Mutating a minibinder against RraB

A tryptophan sits in a loop of RraB, the ribonuclease E inhibitor of Gammaproteobacteria, with a tyrosine from a 63-residue minibinder resting against it. Every structure and outcome here is a prediction, and none comes from a measurement.

The target, RraB: MNIRTFLLGLIIANSYAYGADMRDILGKKITLDSLNEMFQNIKNETSWNISGPMLWGYFFTHHEPQKLEQAAEVLIKQGYKYVDIYLSDKDDPNEPDIYWLHVEKVEIHSPKTLDKRNDELYIFANKYALDSYDGMDVGPVKQ

The starting binder: MPSKEVLRRVEQRVRKKQERREREGEEDEVREFYIPVTDEEGNSFLFLISDAGEILSVKELRR

The two are predicted to dock like this:
């Protein structure tokens, strides 16, 4: 166990009691309030059953694509489907290269269960030293 | 207002979804996608994307 994994475990145990500390430590940007609003907008603007099975995409970033390949192998064993690893577009060629990992899963979510999924994925990104978990997208299940 | 970087990220994701649809060779039902994006300042935007890759709406979400 390296020092980062040990410290993350200790921080998670203490932060469970405080909530807000886990958000700062893990770089959590997606809030439950934003998820509540997202679900309400989807319900109001589409004919989807957002509370039923949907195709949820999940995205990570890292500067070394080989690390994303390794993360994808772990996520596949956890039941995610691999979609792609791709280089982020840049306007300025002097910006560093950033790569995206896209995985997906058909799931049933509420704002609260999606918030818990996001917490798991923030923790996953930290455990495997990825640059970020960058959030999700959603669409209907493929027929 | 979404930044240029946010728009670039959304446009690339839309392009990747279109490339995947063409590569997989299955023409199925009309599909729309919601793409929430959070910028580095914590501002979140919700994009609704049509099956043709058009941005149908953009809304700023609560922080």
């Amino acid at each position: 166990m390296n020092i980062r994994t040990f410290l993350l475990g200790l921080i998670i145990a203490n932060s469970y009691a405080y909530g807000a500390d886990m958000r700062d430590i893990l770089g959590k940007k997606i809030t439950l309030d934003s998820l509540n609003e997202m679900f309400q907008n989807i319900k109001n603007e589409t004919s989807w059953n957002i509370s039923g099975p949907m195709l949820w995409g999940y995205f990570f970033t890292h500067h070394e694509p080989q690390k994303l390949e390794q993360a994808a192998e772990v996520l596949i064993k956890q039941g995610y489907k691999y979609v792609d690893i791709y280089l982020s577009d840049k306007d300025d060629p002097n910006e560093p290269d950033i790569y995206w990992l896209h995985v997906e899963k058909v799931e049933i979510h509420s704002p609260k269960t999606l918030d818990k999924r996001n917490d798991e994925l923030y923790i996953f990104a930290n455990k495997y030293a990825l640059d970020s978990y960058d959030g999700m997208d959603v669409g209907p299940v493929k027929q | 207002m979404p930044s240029k970087e946010v728009l670039r990220r959304v446009e690339q994701r839309v392009r990747k979804k279109q490339e995947r649809r063409e590569r997989e060779g299955e023409e199925d039902e009309v599909r729309e996608f919601y793409i929430p994006v959070t910028d580095e300042e914590g501002n979140s935007f919700l994009f609704l994307i049509s099956d043709a890759g058009e941005i149908l709406s953009v809304k700023e979400l609560r922080r």

That tryptophan is the target's Trp48. The binder's first strand passes it, pairing with the target's backbone at Val138 and setting side chains against helical residues such as Met38 and Ile42. The binder's helix lies over target strands that mix aromatic and acidic side chains.

Each variant is made from the incumbent, the best design so far, and compared with it. Mutated residues always belong to the binder, and the partners they touch belong to the target.

1. Pro36→Gln and Asp39→Glu both fall in the first strand, where the proline rests on the target's Met38 and Met136 and the aspartate grazes Lys29. Computed binding holds steady, so the starting design remains the incumbent. Gln36 keeps Met38, hydrogen-bonds to the target's Ser34 and pairs with the backbone of Met136. Lost packing against Met136 may offset those new bonds. Glu39 still only grazes Lys29.

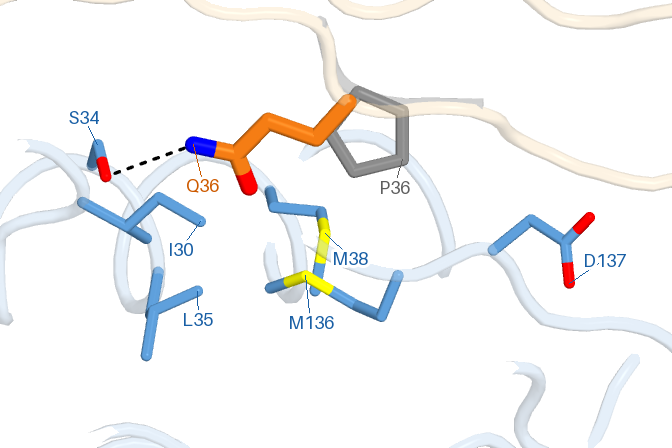
Pro36→Gln, with the old side chain in gray, the new one in orange and target residues, including Ser34, Met38 and Met136, in blue. Dashes in these pictures mark polar contacts in a single prediction; the text goes by what most predictions agree on, which may be fewer bonds.

2. Lys17→Asn changes a helix residue that forms a salt bridge with the target's Asp137, and Arg62→Ala changes a tail residue whose backbone bonds to Glu37. Computed binding is about the same, and neither is kept. Asn17 has no lasting partner, which suggests the bridge is dispensable. Ala62 touches Asp33 and keeps the backbone bond, which needs no particular side chain.

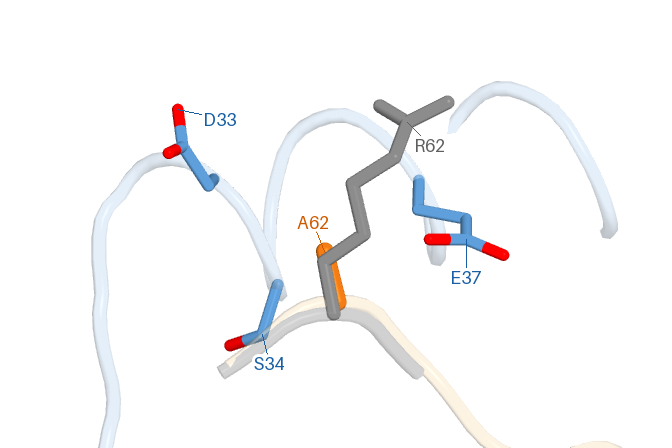
Arg62→Ala beside the target's Asp33, Ser34 and Glu37.

3. Gln12→Tyr and Arg13→Leu alter neighbors in the helix. The glutamine lies along the target's Tyr86, Ser88 and Asp89, hydrogen-bonding to Leu87 and Asp89, while the arginine leans on Phe59. Computed binding goes down, and the incumbent stays. Leu13 still meets Phe59. Tyr12 bonds to the backbone of Leu87 and Ser88 but no longer to Asp89. A phenol probably cannot replace the amide's compact donor and acceptor, though the two mutations are not separated here.

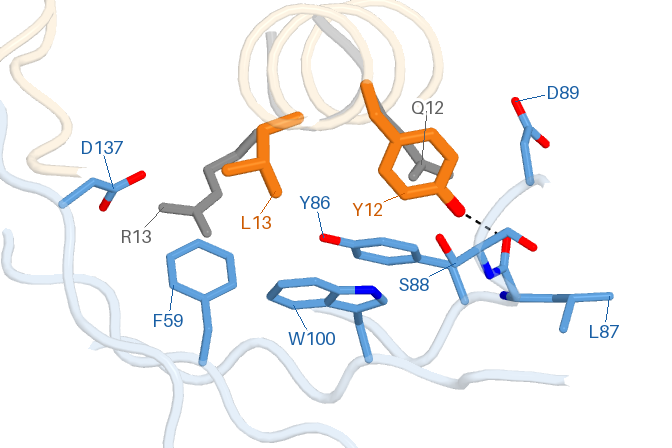
Gln12→Tyr and Arg13→Leu with the target's Phe59 and the stretch from Tyr86 to Asp89.

4. Arg9→Lys comes with Glu40→Phe. The helix arginine lies against the target's Trp100 and pairs with Asp134, and the loop glutamate hardly reaches Lys29. There is no real change in computed binding, and the variant is set aside. Lys9 preserves both contacts, as another long, positive side chain might be expected to, and Phe40 stays at the margin.

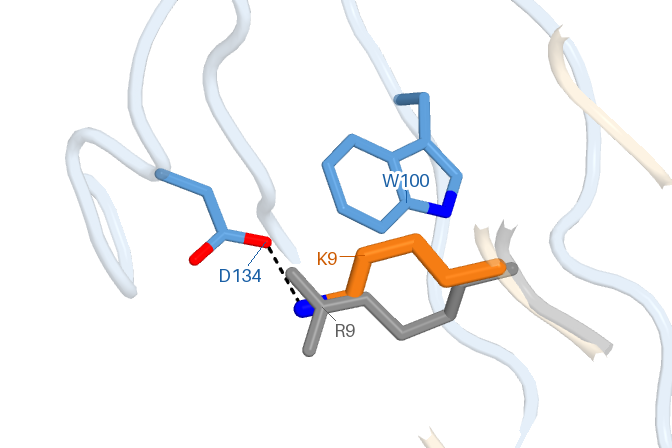
Arg9→Lys next to the target's Trp100 and Asp134.

5. Glu40→Asp shortens that loop residue near the target's Lys29, while Arg62→Glu reverses the charge of the tail residue bonded to Glu37. Computed binding stays level, leaving the incumbent in place. Asp40 forms a salt bridge with Lys29. Glu62 keeps its backbone bond but brings negative charge close to Asp33 and Glu37. The effects may cancel, or both may be small.

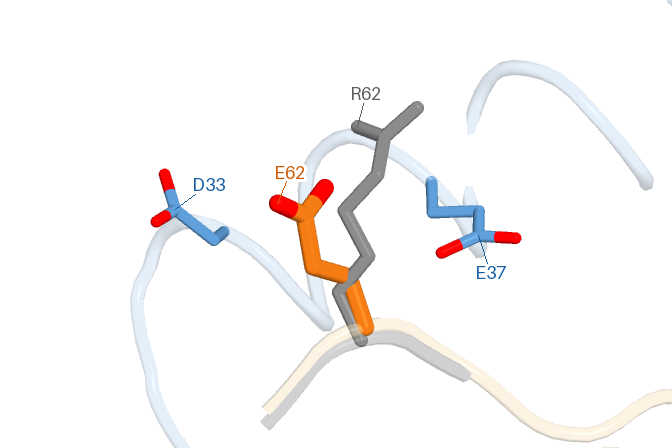
Arg62→Glu near the target's Asp33 and Glu37.

6. Glu26→Leu and Asp28→Gly sit in the loop after the helix. Glu26 touches the target's Lys142 and pairs with its charge, whereas Asp28 has no regular partner. Computed binding hardly moves, and neither mutation is adopted. Leu26 still touches Lys142, and Gly28 stays clear of the target. The lost salt bridge is probably worth little, as is common where water competes for charges.

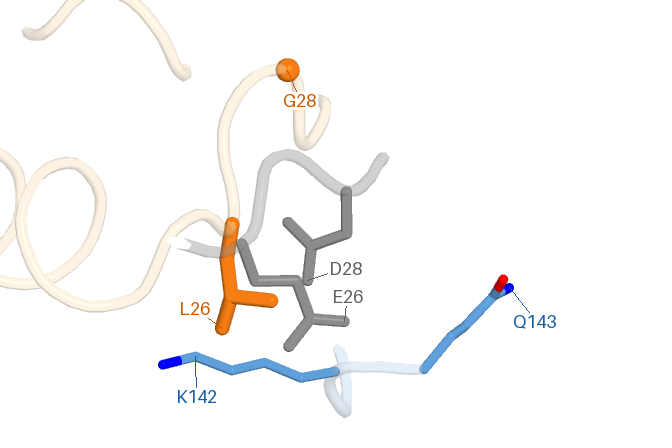
Glu26→Leu and Asp28→Gly with the target's Lys142 and Gln143.

7. Glu24→Asp, late in the helix, and Glu26→Asp shorten two acids that each pair with the target's Lys142. The incumbent stays, with computed binding essentially unchanged. Asp24 loses regular contact and Asp26 only brushes the lysine. Since both salt bridges go without an evident penalty, Lys142 seems a minor anchor.

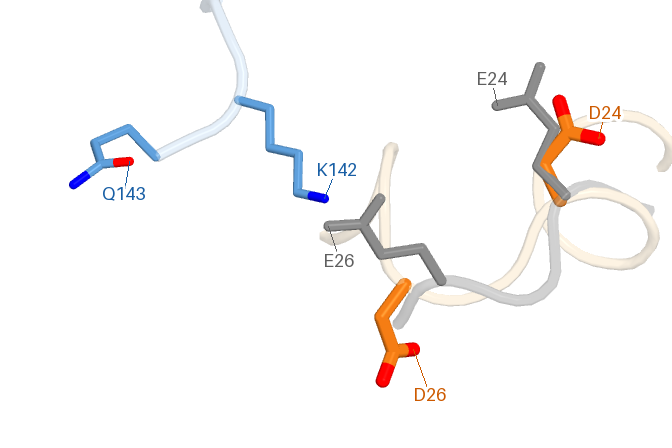
Glu24→Asp and Glu26→Asp with the target's Lys142 and Gln143.

8. Tyr34→Asn and Pro36→Phe change the first strand. The tyrosine covers the target's Ile42, Thr46 and Trp48 and hydrogen-bonds to Glu45, and the proline sits on Met38 and Met136. Computed binding goes up, and both mutations enter the new incumbent. Phe36 nestles among the target's Ile30, Ser34, Leu35, Met38 and Met136, and makes a backbone bond to Met136. Unlike proline, it has a backbone NH to offer. Asn34 keeps the backbone pairing with Val138 but gives up Thr46 and Glu45. Filling the hydrophobic pocket is therefore the likelier source of the gain, although the mutations arrive together.

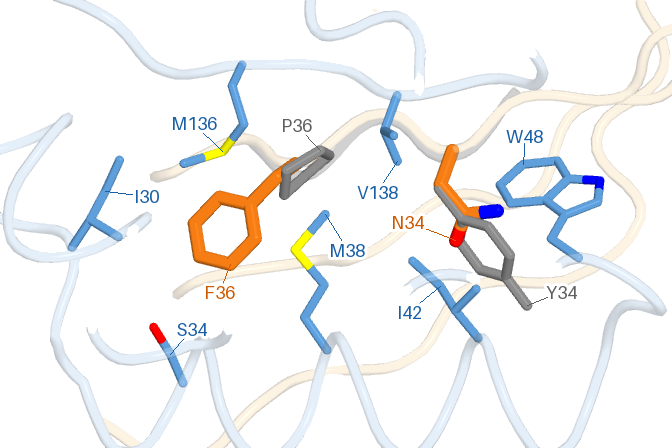
Tyr34→Asn and Pro36→Phe among the target's Ile30, Met38, Ile42, Trp48 and Met136.

9. Arg20→Ile is paired with Glu40→Lys. The helix arginine touches the target's Val83 and bridges to Glu104, but also lies near the positive Lys81. Glu40 skims Lys29. Computed binding matches that of the new incumbent, which stays. Ile20 keeps Val83 and sheds an attraction along with a repulsion, plausibly an even trade. Lys40 remains peripheral.

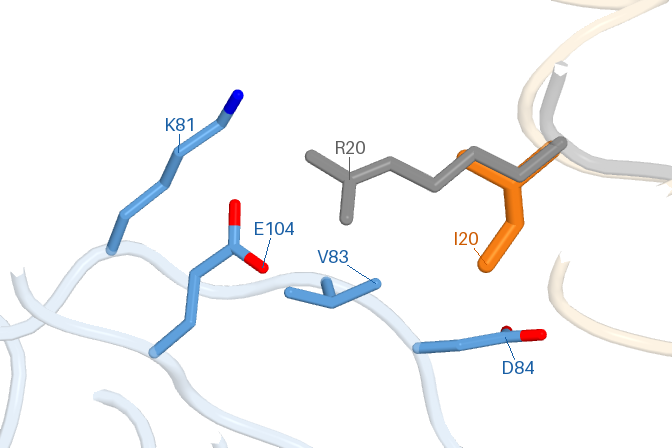
Arg20→Ile with the target's Lys81, Val83, Asp84 and Glu104.

10. Arg13→Tyr replaces the helix residue on the target's Phe59, and Phe36→Thr replaces the ring in the pocket around Met38 and Met136. This time computed binding goes down, and both are discarded. Tyr13 keeps Phe59 and adds a hydrogen bond to Asp137. Thr36 retains the backbone bond to Met136 but none of the packing. The emptied pocket is the probable cause, suggesting that strand pairing cannot substitute for hydrophobic bulk.

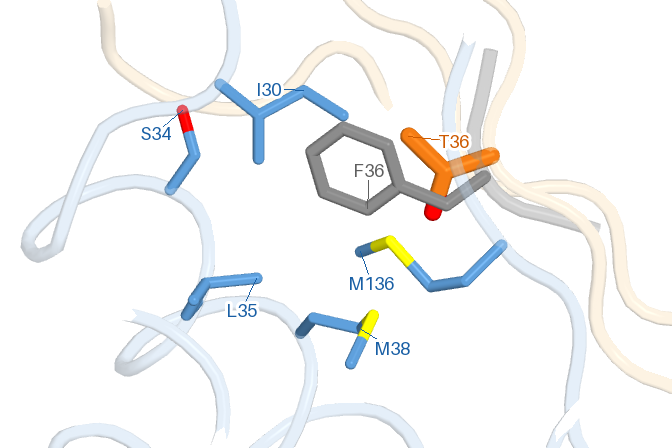
Phe36→Thr among the target's Ile30, Ser34, Leu35, Met38 and Met136.

11. Arg9→Met removes the charge from the residue that meets the target's Trp100 and Asp134. Arg63→Lys changes the binder's last residue, which just reaches Thr31 and Asp33. Computed binding shows little difference, so neither carries forward. Met9 lies on Trp100 without the salt bridge, hinting that a long side chain against the ring is enough. Lys63 is as loosely engaged as the arginine.

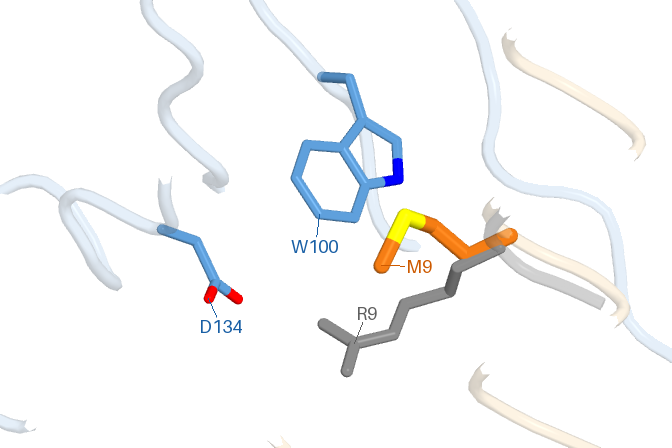
Arg9→Met beside the target's Trp100 and Asp134.

12. Arg8→Ser trims a helix residue that lies along the target's loop from Asp89 to Asp91, bonding to its backbone and bridging to Asp91. Lys59→Ile, in the third strand, replaces a lysine now paired with Glu37. Computed binding is much as before, and the incumbent holds. Ser8 scarcely reaches Asp89, while Ile59 settles against Asn41. Arg8 may contribute less than its contacts suggest, or the new packing may compensate.

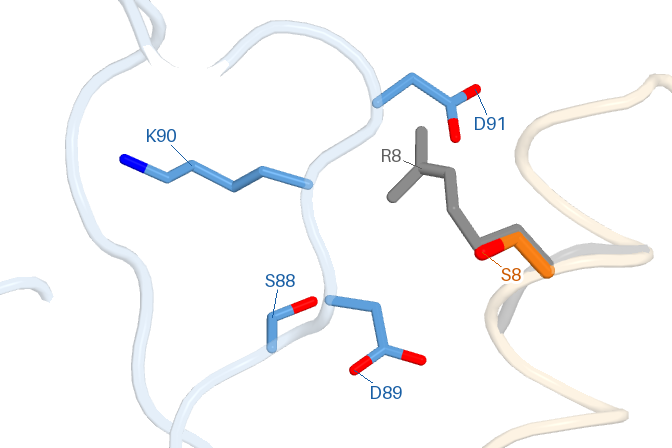
Arg8→Ser by the target's Ser88, Asp89, Lys90 and Asp91.

13. Arg13→Leu returns at the target's Phe59, now with Glu27→Tyr at a loop position that lacks a steady partner. The pair leaves computed binding flat and is not retained. Leu13 keeps the contact with Phe59, and Tyr27 finds nothing to hold. Leucine thus appears tolerated, which points to Gln12→Tyr as the trouble in variant 3, although the incumbent has since changed.

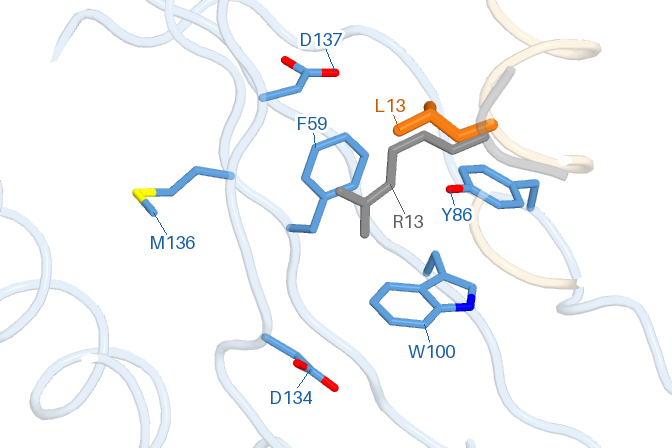
Arg13→Leu with the target's Phe59, Tyr86, Trp100 and Asp137.

14. Lys59→Arg alters the partner of the target's Glu37, and Leu61→Gly removes a tail side chain that rests on Ser34, Glu37 and Met38. Computed binding goes down, so the incumbent is unchanged. Arg59 touches Asn41 and bridges to Glu45, while Gly61 makes almost no contact. Losing the leucine's cover over the target's helix is the likely cost, and glycine may also loosen the tail.

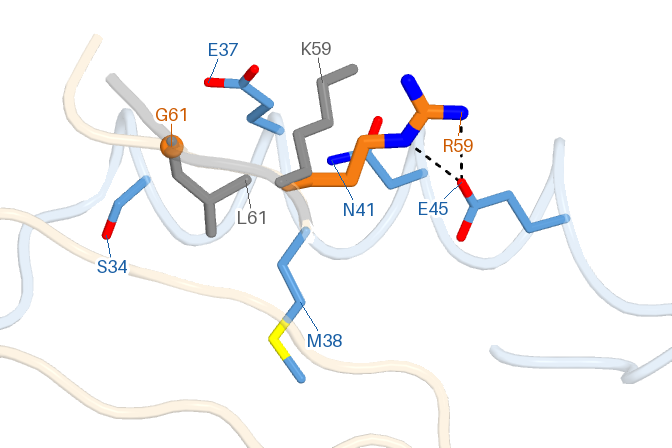
Lys59→Arg and Leu61→Gly along the target's Ser34, Glu37, Met38, Asn41 and Glu45.

15. Arg13→Glu flips the charge over the target's Phe59, and Glu40→Leu removes the charge on the fringe of Lys29. Computed binding neither rises nor falls appreciably, and the variant is dropped. Glu13 still rests on Phe59 despite the nearby negative Asp137, and Leu40 stays marginal. Position 13 seems to work through the carbon portion of its side chain more than its charge.

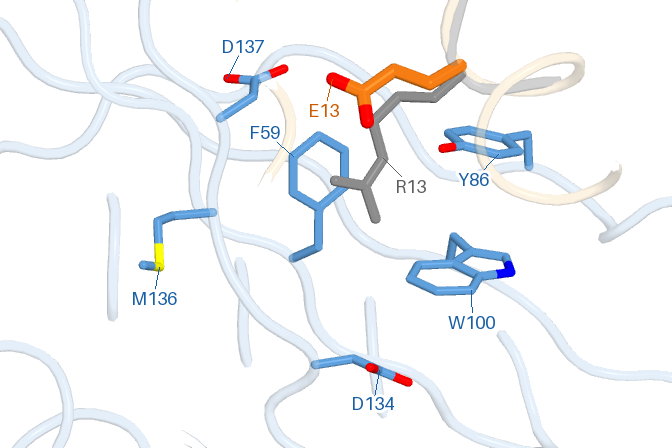
Arg13→Glu with the target's Phe59, Asp134 and Asp137.

16. Glu27→Phe and Glu40→Asp change two loop residues, the first without a steady partner and the second just within reach of the target's Lys29. Computed binding stays about where it is, as does the incumbent. Phe27 remains unengaged, and Asp40 does not repeat its salt bridge from variant 5. Both positions probably lie too far out to matter much.

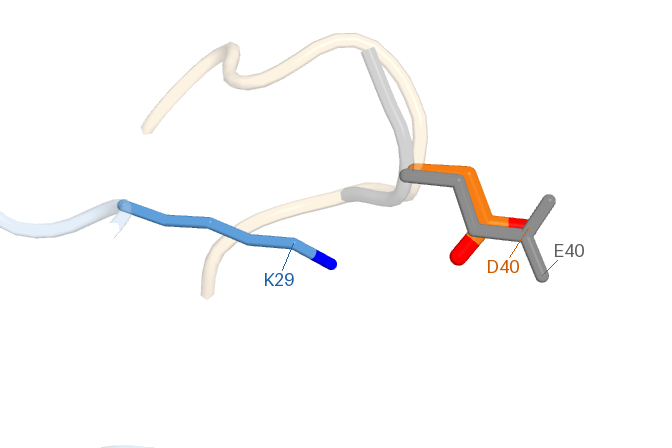
Glu40→Asp near the target's Lys29.

17. Glu32→Leu changes a loop residue that brushes the target's Trp48, Gly139 and Pro140. Ile35→Val shortens a first-strand residue in light contact with Met136 and Asp137. Down goes computed binding, and neither is kept. Leu32 now lies against Trp48, and Val35 has the same faint contacts as the isoleucine. The contacts do not explain this loss.

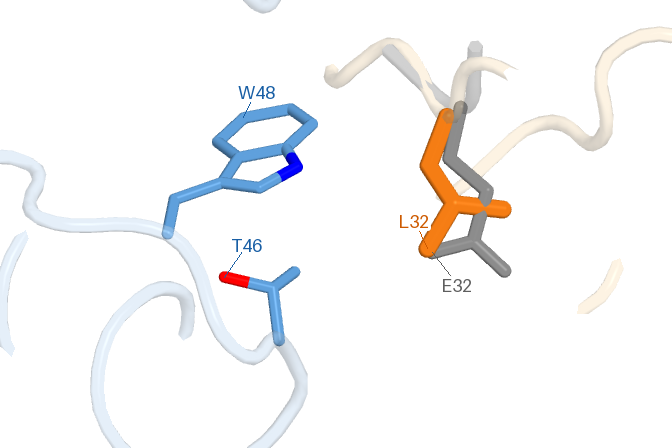
Glu32→Leu beside the target's Thr46 and Trp48.

18. Glu24→Leu replaces a helix residue paired with the target's Lys142, and Asn34→Tyr restores the original residue where asparagine touches Ile42 and Trp48. Computed binding goes up, making this variant the incumbent. Tyr34 again spans Ile42, Thr46 and Trp48 and hydrogen-bonds to Glu45, now with Phe36 alongside it in the strand. Leu24 has no stable target contact. The tyrosine probably drives the gain, its ring suiting the nonpolar patch and its hydroxyl the acid, though leucine could help by favoring the helix.

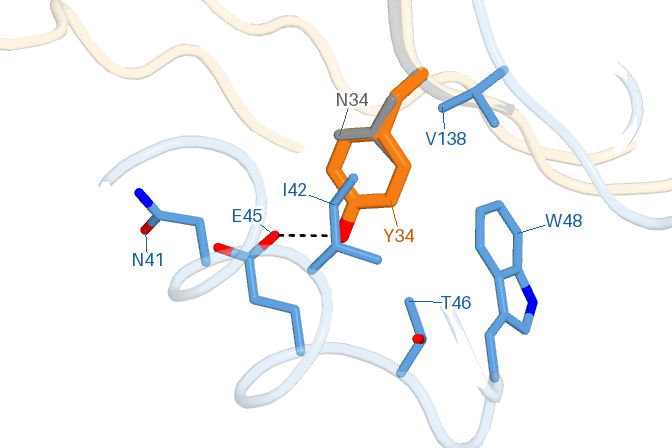
Asn34→Tyr among the target's Ile42, Glu45, Thr46, Trp48 and Val138.

19. Lys16→Leu changes a helix residue that lies on the target's Tyr86 and forms a salt bridge with Asp84. Arg63→His changes the chain end, loosely placed by Thr31 and Asp33. Computed binding goes down sharply, and the incumbent stands. Leu16 keeps Tyr86 but cannot pair with Asp84, and the binder's Gln12 and Asp39 lose hydrogen bonds to Asp89 and Lys29, respectively. His63 remains at the edge, so the missing lysine charge is the likeliest explanation.

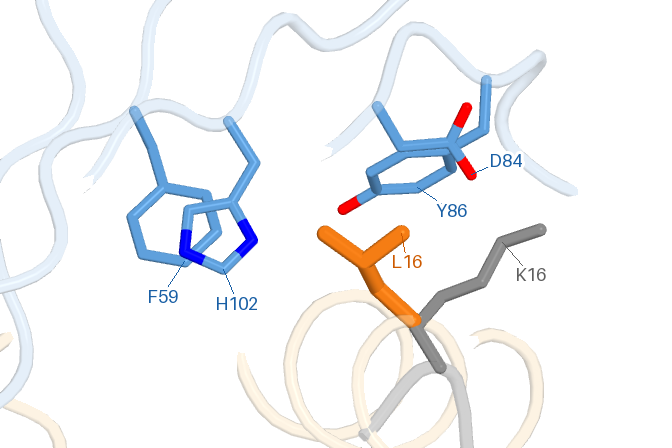
Lys16→Leu with the target's Phe59, Asp84, Tyr86 and His102.

The best design overall is variant 18: MPSKEVLRRVEQRVRKKQERRERLGEEDEVREFYIFVTDEEGNSFLFLISDAGEILSVKELRR

It differs from the start only by Glu24→Leu and Pro36→Phe, since position 34 returns to tyrosine. Its computed binding is far above that of the starting design, and its interface is predicted with confidence.

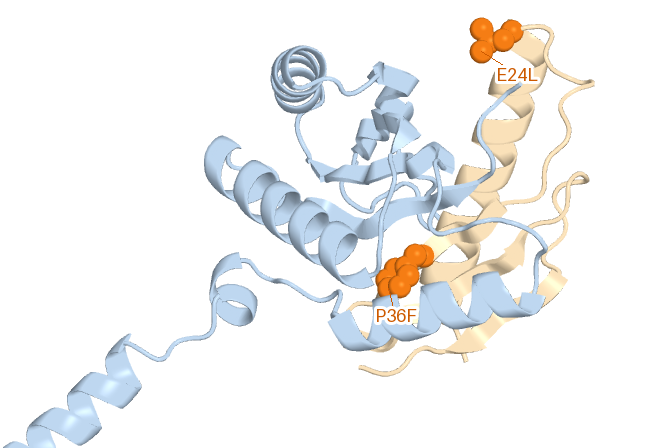
The final complex, with the target in pale blue, the binder in pale orange and the side chains that differ from the start as orange spheres.

The predictions favor a binder strand that pairs with the target's backbone at Met136 and Val138 and carries two aromatic side chains. Phenylalanine at binder position 36 fills the pocket lined by Ile30, Leu35, Met38 and Met136. Tyrosine at 34 covers Ile42 and Trp48 while reaching Glu45. A hydrophobic side chain at 61, here leucine, extends that cover over the target's helix.

On the binder's helix, the predictions favor specific polar residues: lysine at 16 for the target's Asp84, and glutamine at 12 for Leu87 through Asp89. Binder positions 9 and 13 accept several side chains that keep contact with Trp100 and Phe59. Salt bridges from binder positions 8, 17, 20, 24 and 26 look dispensable, and the changes tried at 27, 40 and 62 make little computed difference.

Because the mutations come in pairs, these assignments remain inferences. The predictions argue against small residues at binder positions 36 and 61, a bulky ring at 12, and the combination of Leu32 with Val35. Above all, they argue against removing the positive charge that faces the target's Asp84.